# Mutating a minibinder against an aminoglycoside phosphotransferase

The site on this aminoglycoside phosphotransferase from Plantactinospora mixes acidic and basic side chains with aromatic rings and aliphatic patches. Covering nonpolar surface generally helps two proteins associate, whereas taking water away from a charged group has a cost unless a suitable partner replaces it. A binder here, in this case a helical protein of 75 residues, has to deal with both kinds of surface.

Target sequence: MSLVERRGDVVRRRTGFWSPPVHALLSHLETVGFDRSPRLLGVDGQGRELLSYLPGEVPRAWRWVGDDRALVEAARLLRRYHDAVAGTTLRTLPGWDPFLQEPPELRGDPEAEVVCHNDFAVYNCVFVDGLPQAMIDFDGAAPGSRGWDLAWTAFSFVPLNPDVPVPDRPRRLRLICDAYGLTDRSRLVDLIEARLERLRDGIRSLAGTDAPQGDTPPSHLAYCERSLRLVRRLRPALESALR

Starting binder sequence: MSIISQFLRAANKITNNSDSVEFVKSKIKRMYRIVRMHFKIMRAANGDDSEDDEEELERLLEEILDRADERAERR

Modelled complex:
Amino acid sequence: MSLVERRGDVVRRRTGFWSPPVHALLSHLETVGFDRSPRLLGVDGQGRELLSYLPGEVPRAWRWVGDDRALVEAARLLRRYHDAVAGTTLRTLPGWDPFLQEPPELRGDPEAEVVCHNDFAVYNCVFVDGLPQAMIDFDGAAPGSRGWDLAWTAFSFVPLNPDVPVPDRPRRLRLICDAYGLTDRSRLVDLIEARLERLRDGIRSLAGTDAPQGDTPPSHLAYCERSLRLVRRLRPALESALR
Amino acid sequence: MSIISQFLRAANKITNNSDSVEFVKSKIKRMYRIVRMHFKIMRAANGDDSEDDEEELERLLEEILDRADERAERR
């Protein structure tokens, strides 16, 4: 975990308003035997959460791009996680952080929702021997559809980021869907775009309306815009691969 | 301008408003999460950046939240 202090087998992290429902989530995962997430060990006297350490590597740069096995295992891990939280009352808890949550206009049947991780990407994945083993950093978790969550995982692991070259992105999008077991794929490309648009809009909100030159660094906004352009250009091929 | 500098500018504008301290702190924490997410994304896309940049962001967050508390005490 890149923003955390590790001492031995314990990771210490800052808490926030999201921590009560996230702590309930972590406790639930322990209770049902999902072993690919940190365990909550307690909260210290300074209000920091104490988490178990998950052995492995969290990559700073994606270096498994073209390895179909890593893509497949990430999909399977996300599916196991979703199945561990499906059909629970966790989704009714107050306090989830709405920043990454699926917007209300996109959400469907509440009974079909999971608690999305909302940020399961390469940089929140623990790898062992080059393969996804565990997920970390549940701060952004919130109720939503399986597809909303898979959209960001697909963006990261396919990848759909143009700065990381890979052959045959449509095939890899189909592969992550097959490995996850997603049956209704009709919304997925729209959801990927929606994830990117939400990120872009979040960056724009940092600049505010009184920044005459747009103080947002070009690399951050340009990254979102390049990614959106790639997804839009590839849309026919992506949709064809998902049929 | 760096995304840390943008965070500081936006956070200072919020702390100078007349809003409640809890509303101010909530907005600051939301902006912090946006910036932290962007650090992680750009690191993954462009290669190795120092973890120290994220530690600096955490220290700045704590300073800004303390300042918001101090401002509320003076009201």
């Amino acid at each position: 975990m890149s923003l955390v202090e590790r001492r031995g087998d314990v990771v210490r992290r800052r808490t926030g308003f999201w921590s009560p429902p996230v702590h309930a989530l972590l406790s639930h995962l322990e209770t049902v035997g999902f072993d690919r997430s940190p365990r909550l060990l307690g909260v210290d006297g300074q209000g920091r959460e104490l988490l178990s350490y998950l052995p492995g590597e969290v990559p700073r740069a994606w270096r498994w791009v073209g390895d179909d096995r890593a893509l497949v295992e990430a999909a399977r891990l996300l599916r196991r996680y979703h199945d561990a939280v499906a059909g629970t009352t966790l989704r009714t808890l107050p306090g989830w952080d709405p920043f990454l949550q699926e917007p209300p206009e996109l959400r469907g049947d509440p009974e079909a929702e999971v608690v999305c991780h909302n940020d399961f990407a390469v940089y929140n994945c623990v790898f062992v021997d080059g393969l996804p083993q565990a997920m970390i950093d549940f701060d952004g978790a919130a109720p939503g559809s399986r597809g909303w969550d898979l959209a960001w995982t697909a963006f990261s692991f396919v990848p759909l980021n143009p700065d990381v070259p890979v052959p045959d992105r449509p095939r890899r999008l189909r592969l992550i869907c097959d490995a996850y077991g997603l049956t209704d794929r009709s919304r997925l490309v729209d959801l990927i775009e929606a994830r990117l648009e939400r990120l872009r809009d979040g960056i724009r909100s940092l600049a505010g309306t009184d920044a005459p030159q747009g103080d947002t660094p070009p690399s951050h906004l340009a990254y979102c815009e390049r990614s959106l352009r790639l997804v839009r250009r590839l849309r026919p091929a992506l949709e064809s691969a998902l049929r | 301008m760096s995304i840390i500098s943008q965070f500081l500018r936006a956070a200072n504008k919020i702390t100078n408003n007349s809003d409640s301290v809890e509303f101010v702190k909530s907005k600051i924490k939301r902006m912090y999460r946006i910036v932290r997410m962007h650090f992680k994304i750009m690191r993954a896309a462009n290669g190795d950046d120092s973890e120290d940049d994220e530690e600096e962001l955490e220290r700045l967050l704590e300073e800004i939240l303390d300042r918001a508390d101090e401002r509320a005490e003076r009201r």

All structures and effects on binding described here are computed predictions, not measurements. Each step applies one or more mutations to the incumbent, the best design so far.

1. Put simply, Met1Pro, Arg33Leu, Glu51Asp and Leu61Tyr are predicted to leave the binder sticking about as tightly as before. In the binder's second helix, Arg33 packs against target Trp18, Asp97 and Asp139 and forms a salt bridge with Asp97, whereas leucine only grazes target Phe99. Tyr61 in the third helix reaches target Leu3, loop residue Asp51 keeps the salt bridge to target Arg60, and position 1 makes no lasting contact either way. Gains and losses may cancel, and the starting design stays.

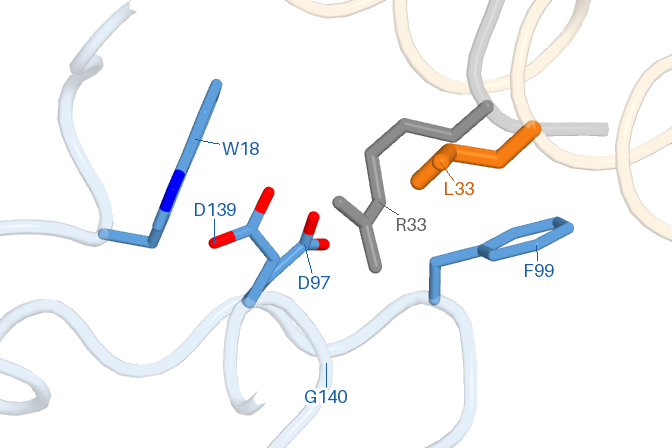
Arg33Leu beside target Trp18, Asp97, Phe99 and Asp139, with the old side chain gray, the new one orange and target residues blue. In every panel, a dashed line is a polar contact in that particular model; only those that persist from model to model count as bonds in the text.

2. Against the incumbent, Ile41Lys with Gly47Asp likely loses on predicted binding. Ile41, in the second helix, sits among target Tyr123, Trp152, Leu199 and Tyr223, while loop residue Gly47 brushes target Ala61. The mutant cannot be placed reliably, so its contacts are unknown. Lysine may suit that largely aromatic pocket poorly, but Asp47 could also be responsible. Both are discarded.

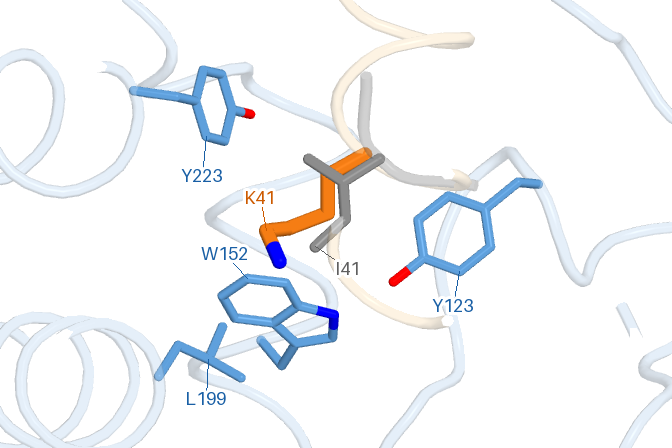
Ile41Lys among target Tyr123, Trp152, Leu199 and Tyr223.

3. Arg33Ile with Arg36Val weakens predicted binding. These second-helix arginines form salt bridges with target Asp97 and Asp137, respectively, which neither replacement can do. Isoleucine and valine also branch close to the backbone, which tends to suit helices less well. With no dependable model of the complex, neither explanation nor either mutation can be singled out, and the incumbent stands.

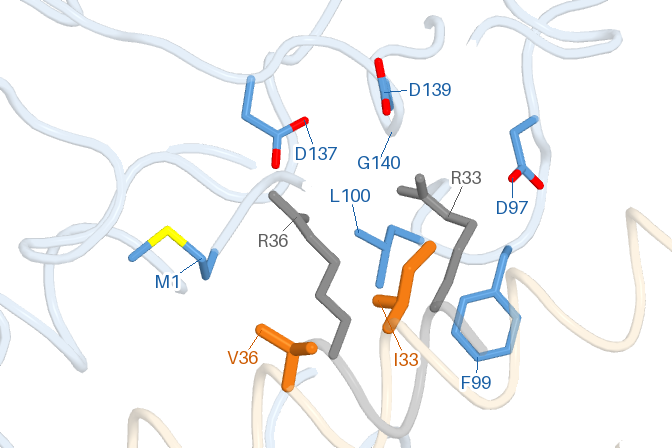
Arg33Ile and Arg36Val near target Asp97, Phe99, Asp137 and Asp139.

4. Following Arg33Tyr and Arg43Trp, the complex is predicted to be less stable. The first removes the salt bridge to target Asp97, and the second, further along the same helix, removes a positive charge beside target Arg60. Relieving that repulsion might seem helpful, but two large rings may be hard to fit. The mutant's position is too uncertain to tell, and the pair is dropped.

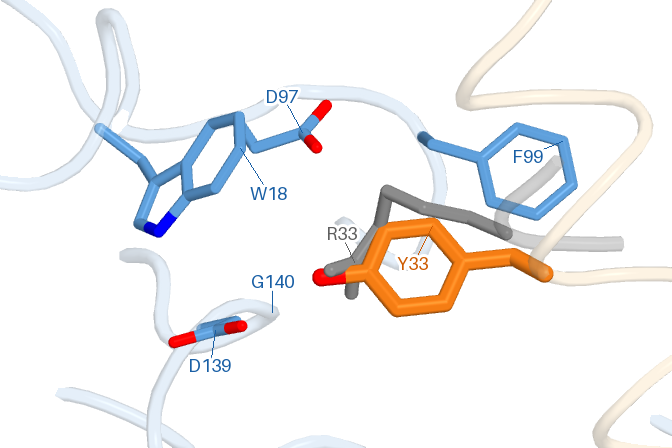
Arg33Tyr beside target Trp18, Asp97, Phe99 and Asp139.

5. Put simply, Arg9Gln and Ala44Lys leave the binder's predicted grip about the same. Position 9, in the first helix, has no steady partner before or after. Ala44, late in the second helix, lightly touches target Arg60, Ala61, Trp62 and Tyr123, and lysine settles against none of them. A backbone hydrogen bond appears between binder Lys40 and target Trp62, but the incumbent stays.

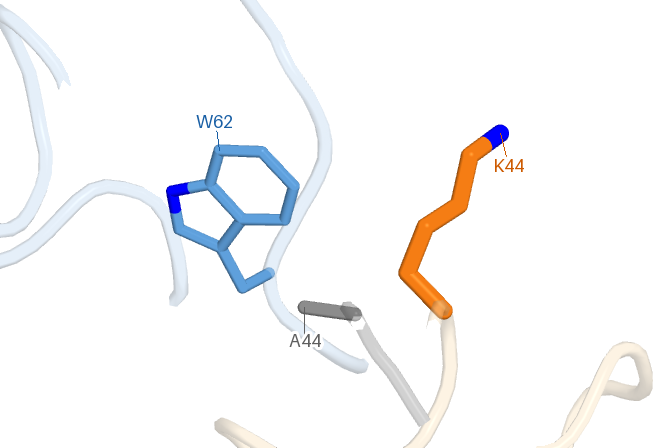
Ala44Lys near target Trp62, with the old binder laid onto the new pose.

6. Against the incumbent, Ala44Leu with Glu51Asp likely wins on predicted binding. Leucine nestles against target Pro59, Arg60, Ala61, Trp62 and Val122, a patch that alanine hardly reaches. Asp51 preserves the salt bridge to target Arg60 with a shorter side chain. Filling space with nonpolar atoms is a plausible source of the gain, although leucine is not tested alone. Both mutations are carried forward.

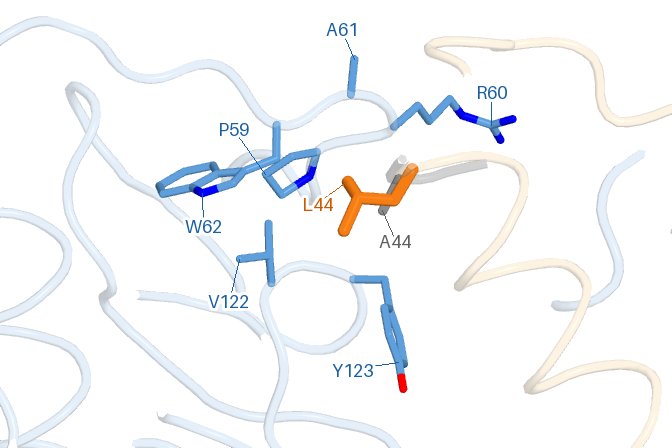
Ala44Leu among target Pro59, Arg60, Ala61, Trp62, Val122 and Tyr123.

7. Lys29Glu with Glu55Gln improves predicted binding. In the second helix, Lys29 rests on target Trp18. Glutamate keeps that contact, adds packing with target Phe17 and hydrogen bonds to its backbone. A carboxylate can accept a hydrogen bond from a backbone amide, which lysine's charged tip cannot. Gln55, in the third helix, only skims target Leu3, but may share the credit. Both join the incumbent.

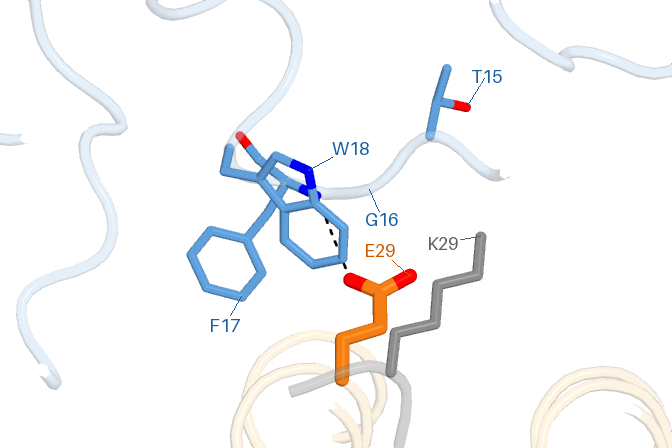
Lys29Glu beside target Thr15, Gly16, Phe17 and Trp18.

8. Following Arg33Leu alone, the modelled complex is more stable. The binder gives up its salt bridge to target Asp97, and leucine packs against target Phe17, Trp18 and Asp97. Neighbouring binder Tyr32 also gains contact with target Trp18. Covering these rings apparently outweighs the lost ion pair, and Leu33 is kept. The same mutation is part of a tie in step 1, so its companions there or the changes adopted since probably matter.

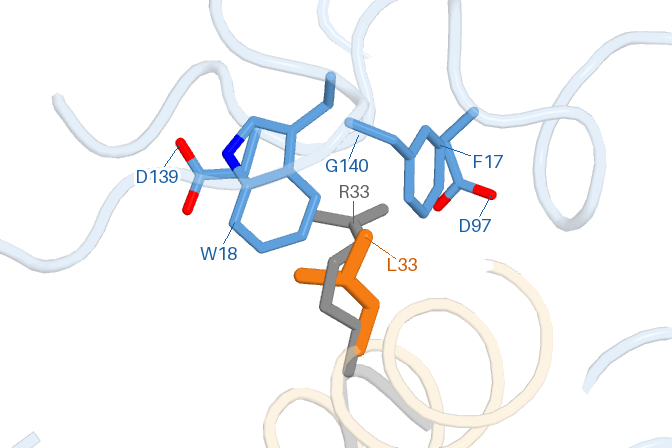
Arg33Leu beside target Phe17, Trp18, Asp97 and Asp139.

9. Put simply, Leu44Ile, Gly47Trp, Asp49Trp and Asp51Glu are expected to make the binder stick less tightly. Ile44 retains most of leucine's partners, trading target Val122 for Tyr123, and Glu51 still pairs with target Arg60. In the loop, Trp47 finds no steady partner and Trp49 merely brushes that arginine. Exposed rings or the loss of glycine's flexibility may be costly, but the contacts give no clear cause. None is kept.

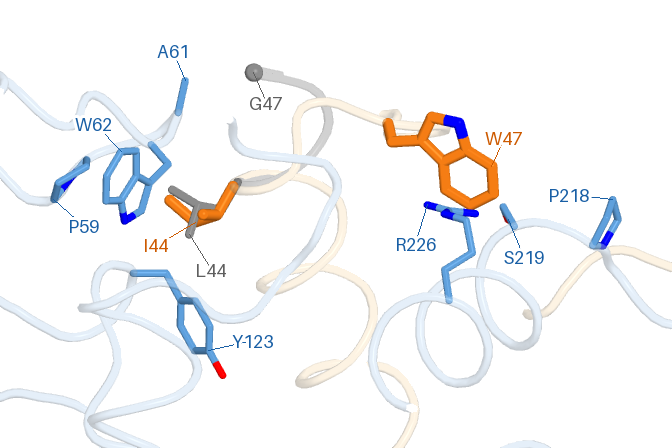
Leu44Ile and Gly47Trp with target Pro59, Ala61, Trp62, Tyr123 and Ser219.

10. Against the incumbent, the combination of Gln6His, Glu29Arg, Ile34Thr and Leu44Phe likely loses on predicted binding, by a large margin. Arg29 still touches target Phe17 and Trp18 but lacks the backbone hydrogen bond. In mid-helix, the smaller, more polar Thr34 keeps target Phe99 and loses Gly202. His6 adds target Pro218 and Phe44 adds target Tyr123, so new contacts are no guarantee of improvement. The losses at binder positions 29 and 34 are reasonable suspects, and all four mutations are rejected.

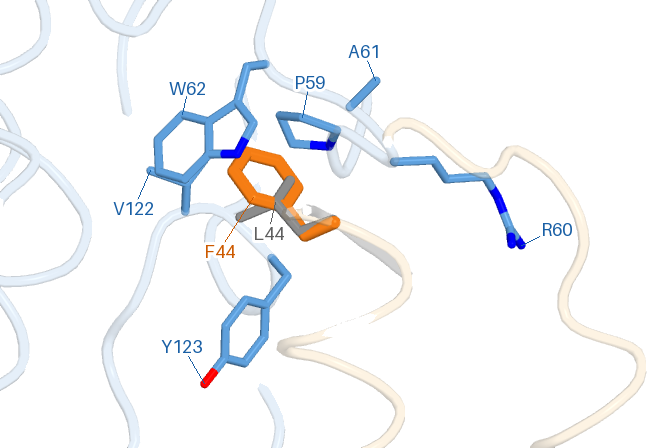
Leu44Phe among target Pro59, Arg60, Ala61, Trp62, Val122 and Tyr123.

11. Together, Ile3Leu, Gln6Leu, Ser26Tyr and Ile34Phe improve predicted binding. Phe34 keeps target Phe99 and Gly202 and extends to Leu199 and Ile203, while Tyr26 turns a glancing touch of target Phe17 into packing. In the first helix, Leu6 adds target Pro218 to Leu206 and Ala207, whereas Leu3 retains target His220 but loses Ile203 and Leu206. Better coverage of nonpolar surface probably explains the gain, though the credit belongs to the set. All four are carried forward.

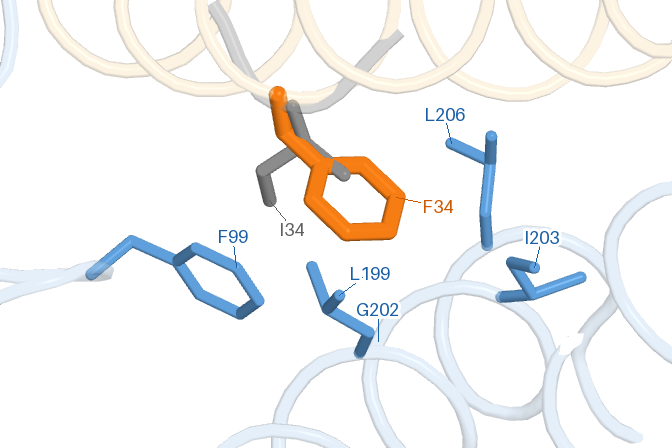
Ile34Phe among target Phe99, Leu199, Gly202, Ile203 and Leu206.

12. Following Arg30Leu and Arg67Glu, the complex is computed to be about equally stable. In the second helix, Leu30 lies against target Phe17 and Pro98 just as arginine does. Position 67, in the third helix, has no steady target contact with either charge. The incumbent is unchanged.

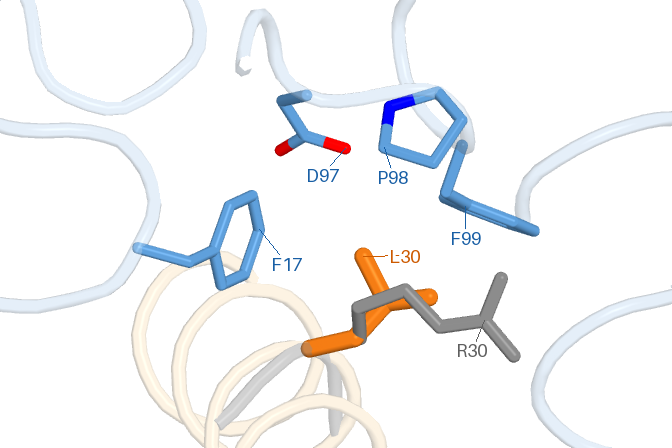
Arg30Leu beside target Phe17, Asp97, Pro98 and Phe99.

13. Put simply, Ile41Glu is predicted to leave the binder sticking much as before. Glutamate retains packing with target Tyr123, Trp152 and Tyr223 and adds a hydrogen bond to Tyr223, which may repay the cost of partly burying a charge. The loss in step 2 therefore does not mean that this pocket rejects every charged residue. Ile41 stays.

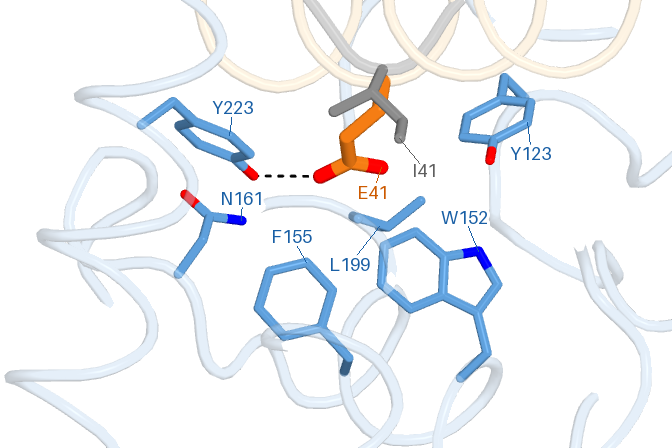
Ile41Glu among target Tyr123, Trp152, Leu199 and Tyr223.

14. Against the incumbent, His38Met likely ties on predicted binding. Both side chains reach from the second helix to target Leu199, Ile203 and His220, suggesting that occupying this space matters more than histidine's polar ring. Methionine is not adopted.

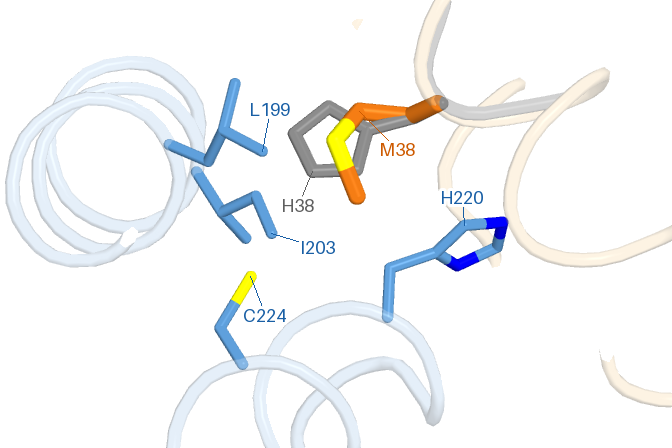
His38Met among target Leu199, Ile203, His220 and Cys224.

15. Arg30Leu alone has no clear effect on predicted binding. As in step 12, packing with target Phe17 and Pro98 persists, binder Phe39 gains target His220, and binder Leu33 loses target Asp97. Arginine seems to serve here through its hydrocarbon stem, which leucine can mimic. The incumbent keeps Arg30.

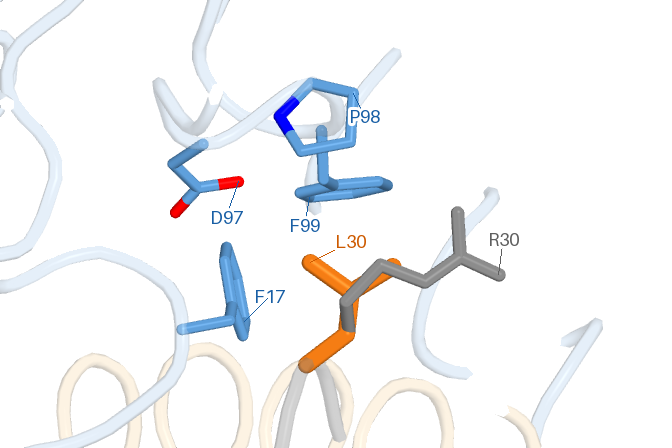
Arg30Leu with target Phe17, Asp97, Pro98 and Phe99.

The best design overall is the incumbent from step 11, carrying Ile3Leu, Gln6Leu, Ser26Tyr, Lys29Glu, Arg33Leu, Ile34Phe, Ala44Leu, Glu51Asp and Glu55Gln. Its interface is confidently modelled, and it is predicted to bind far better than the start.

Final binder sequence: MSLISLFLRAANKITNNSDSVEFVKYKIERMYLFVRMHFKIMRLANGDDSDDDEQELERLLEEILDRADERAERR

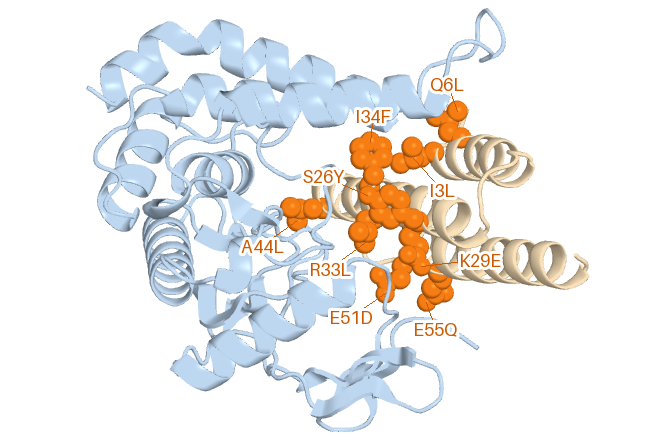
The whole final complex, with the target pale blue, the binder pale orange and side chains that differ from the start as orange spheres.

The predictions favor a binder whose second helix carries most of the interface through nonpolar packing: leucine at 33 against target Phe17 and Trp18, phenylalanine at 34 between target Phe99 and Ile203, and leucine at 44 on the target loop from Pro59 to Trp62. Binder Tyr26, Met37 and Met42 extend this surface, with Leu3 and Leu6 alongside. Of the adopted mutations, only Arg33Leu is tested alone. Binder positions 30, 38 and 41 tolerate leucine, methionine and glutamate, respectively, each preserving the packing.

The favored polar residues have specific partners. Binder Glu29 meets the backbone of target Phe17, binder Arg36 and Lys40 face the target's acidic Asp119, Asp137 and Asp139, binder Asp51 pairs with target Arg60, and binder Glu58 and Glu62 pair with target Arg14. Although the evidence comes only from combined mutations, the predictions argue against lysine at 41, isoleucine and valine together at 33 and 36, large rings together at 33 and 43, tryptophans in the loop at 47 and 49, and especially the set that gives up both the hydrogen bond at 29 and nonpolar bulk at 34.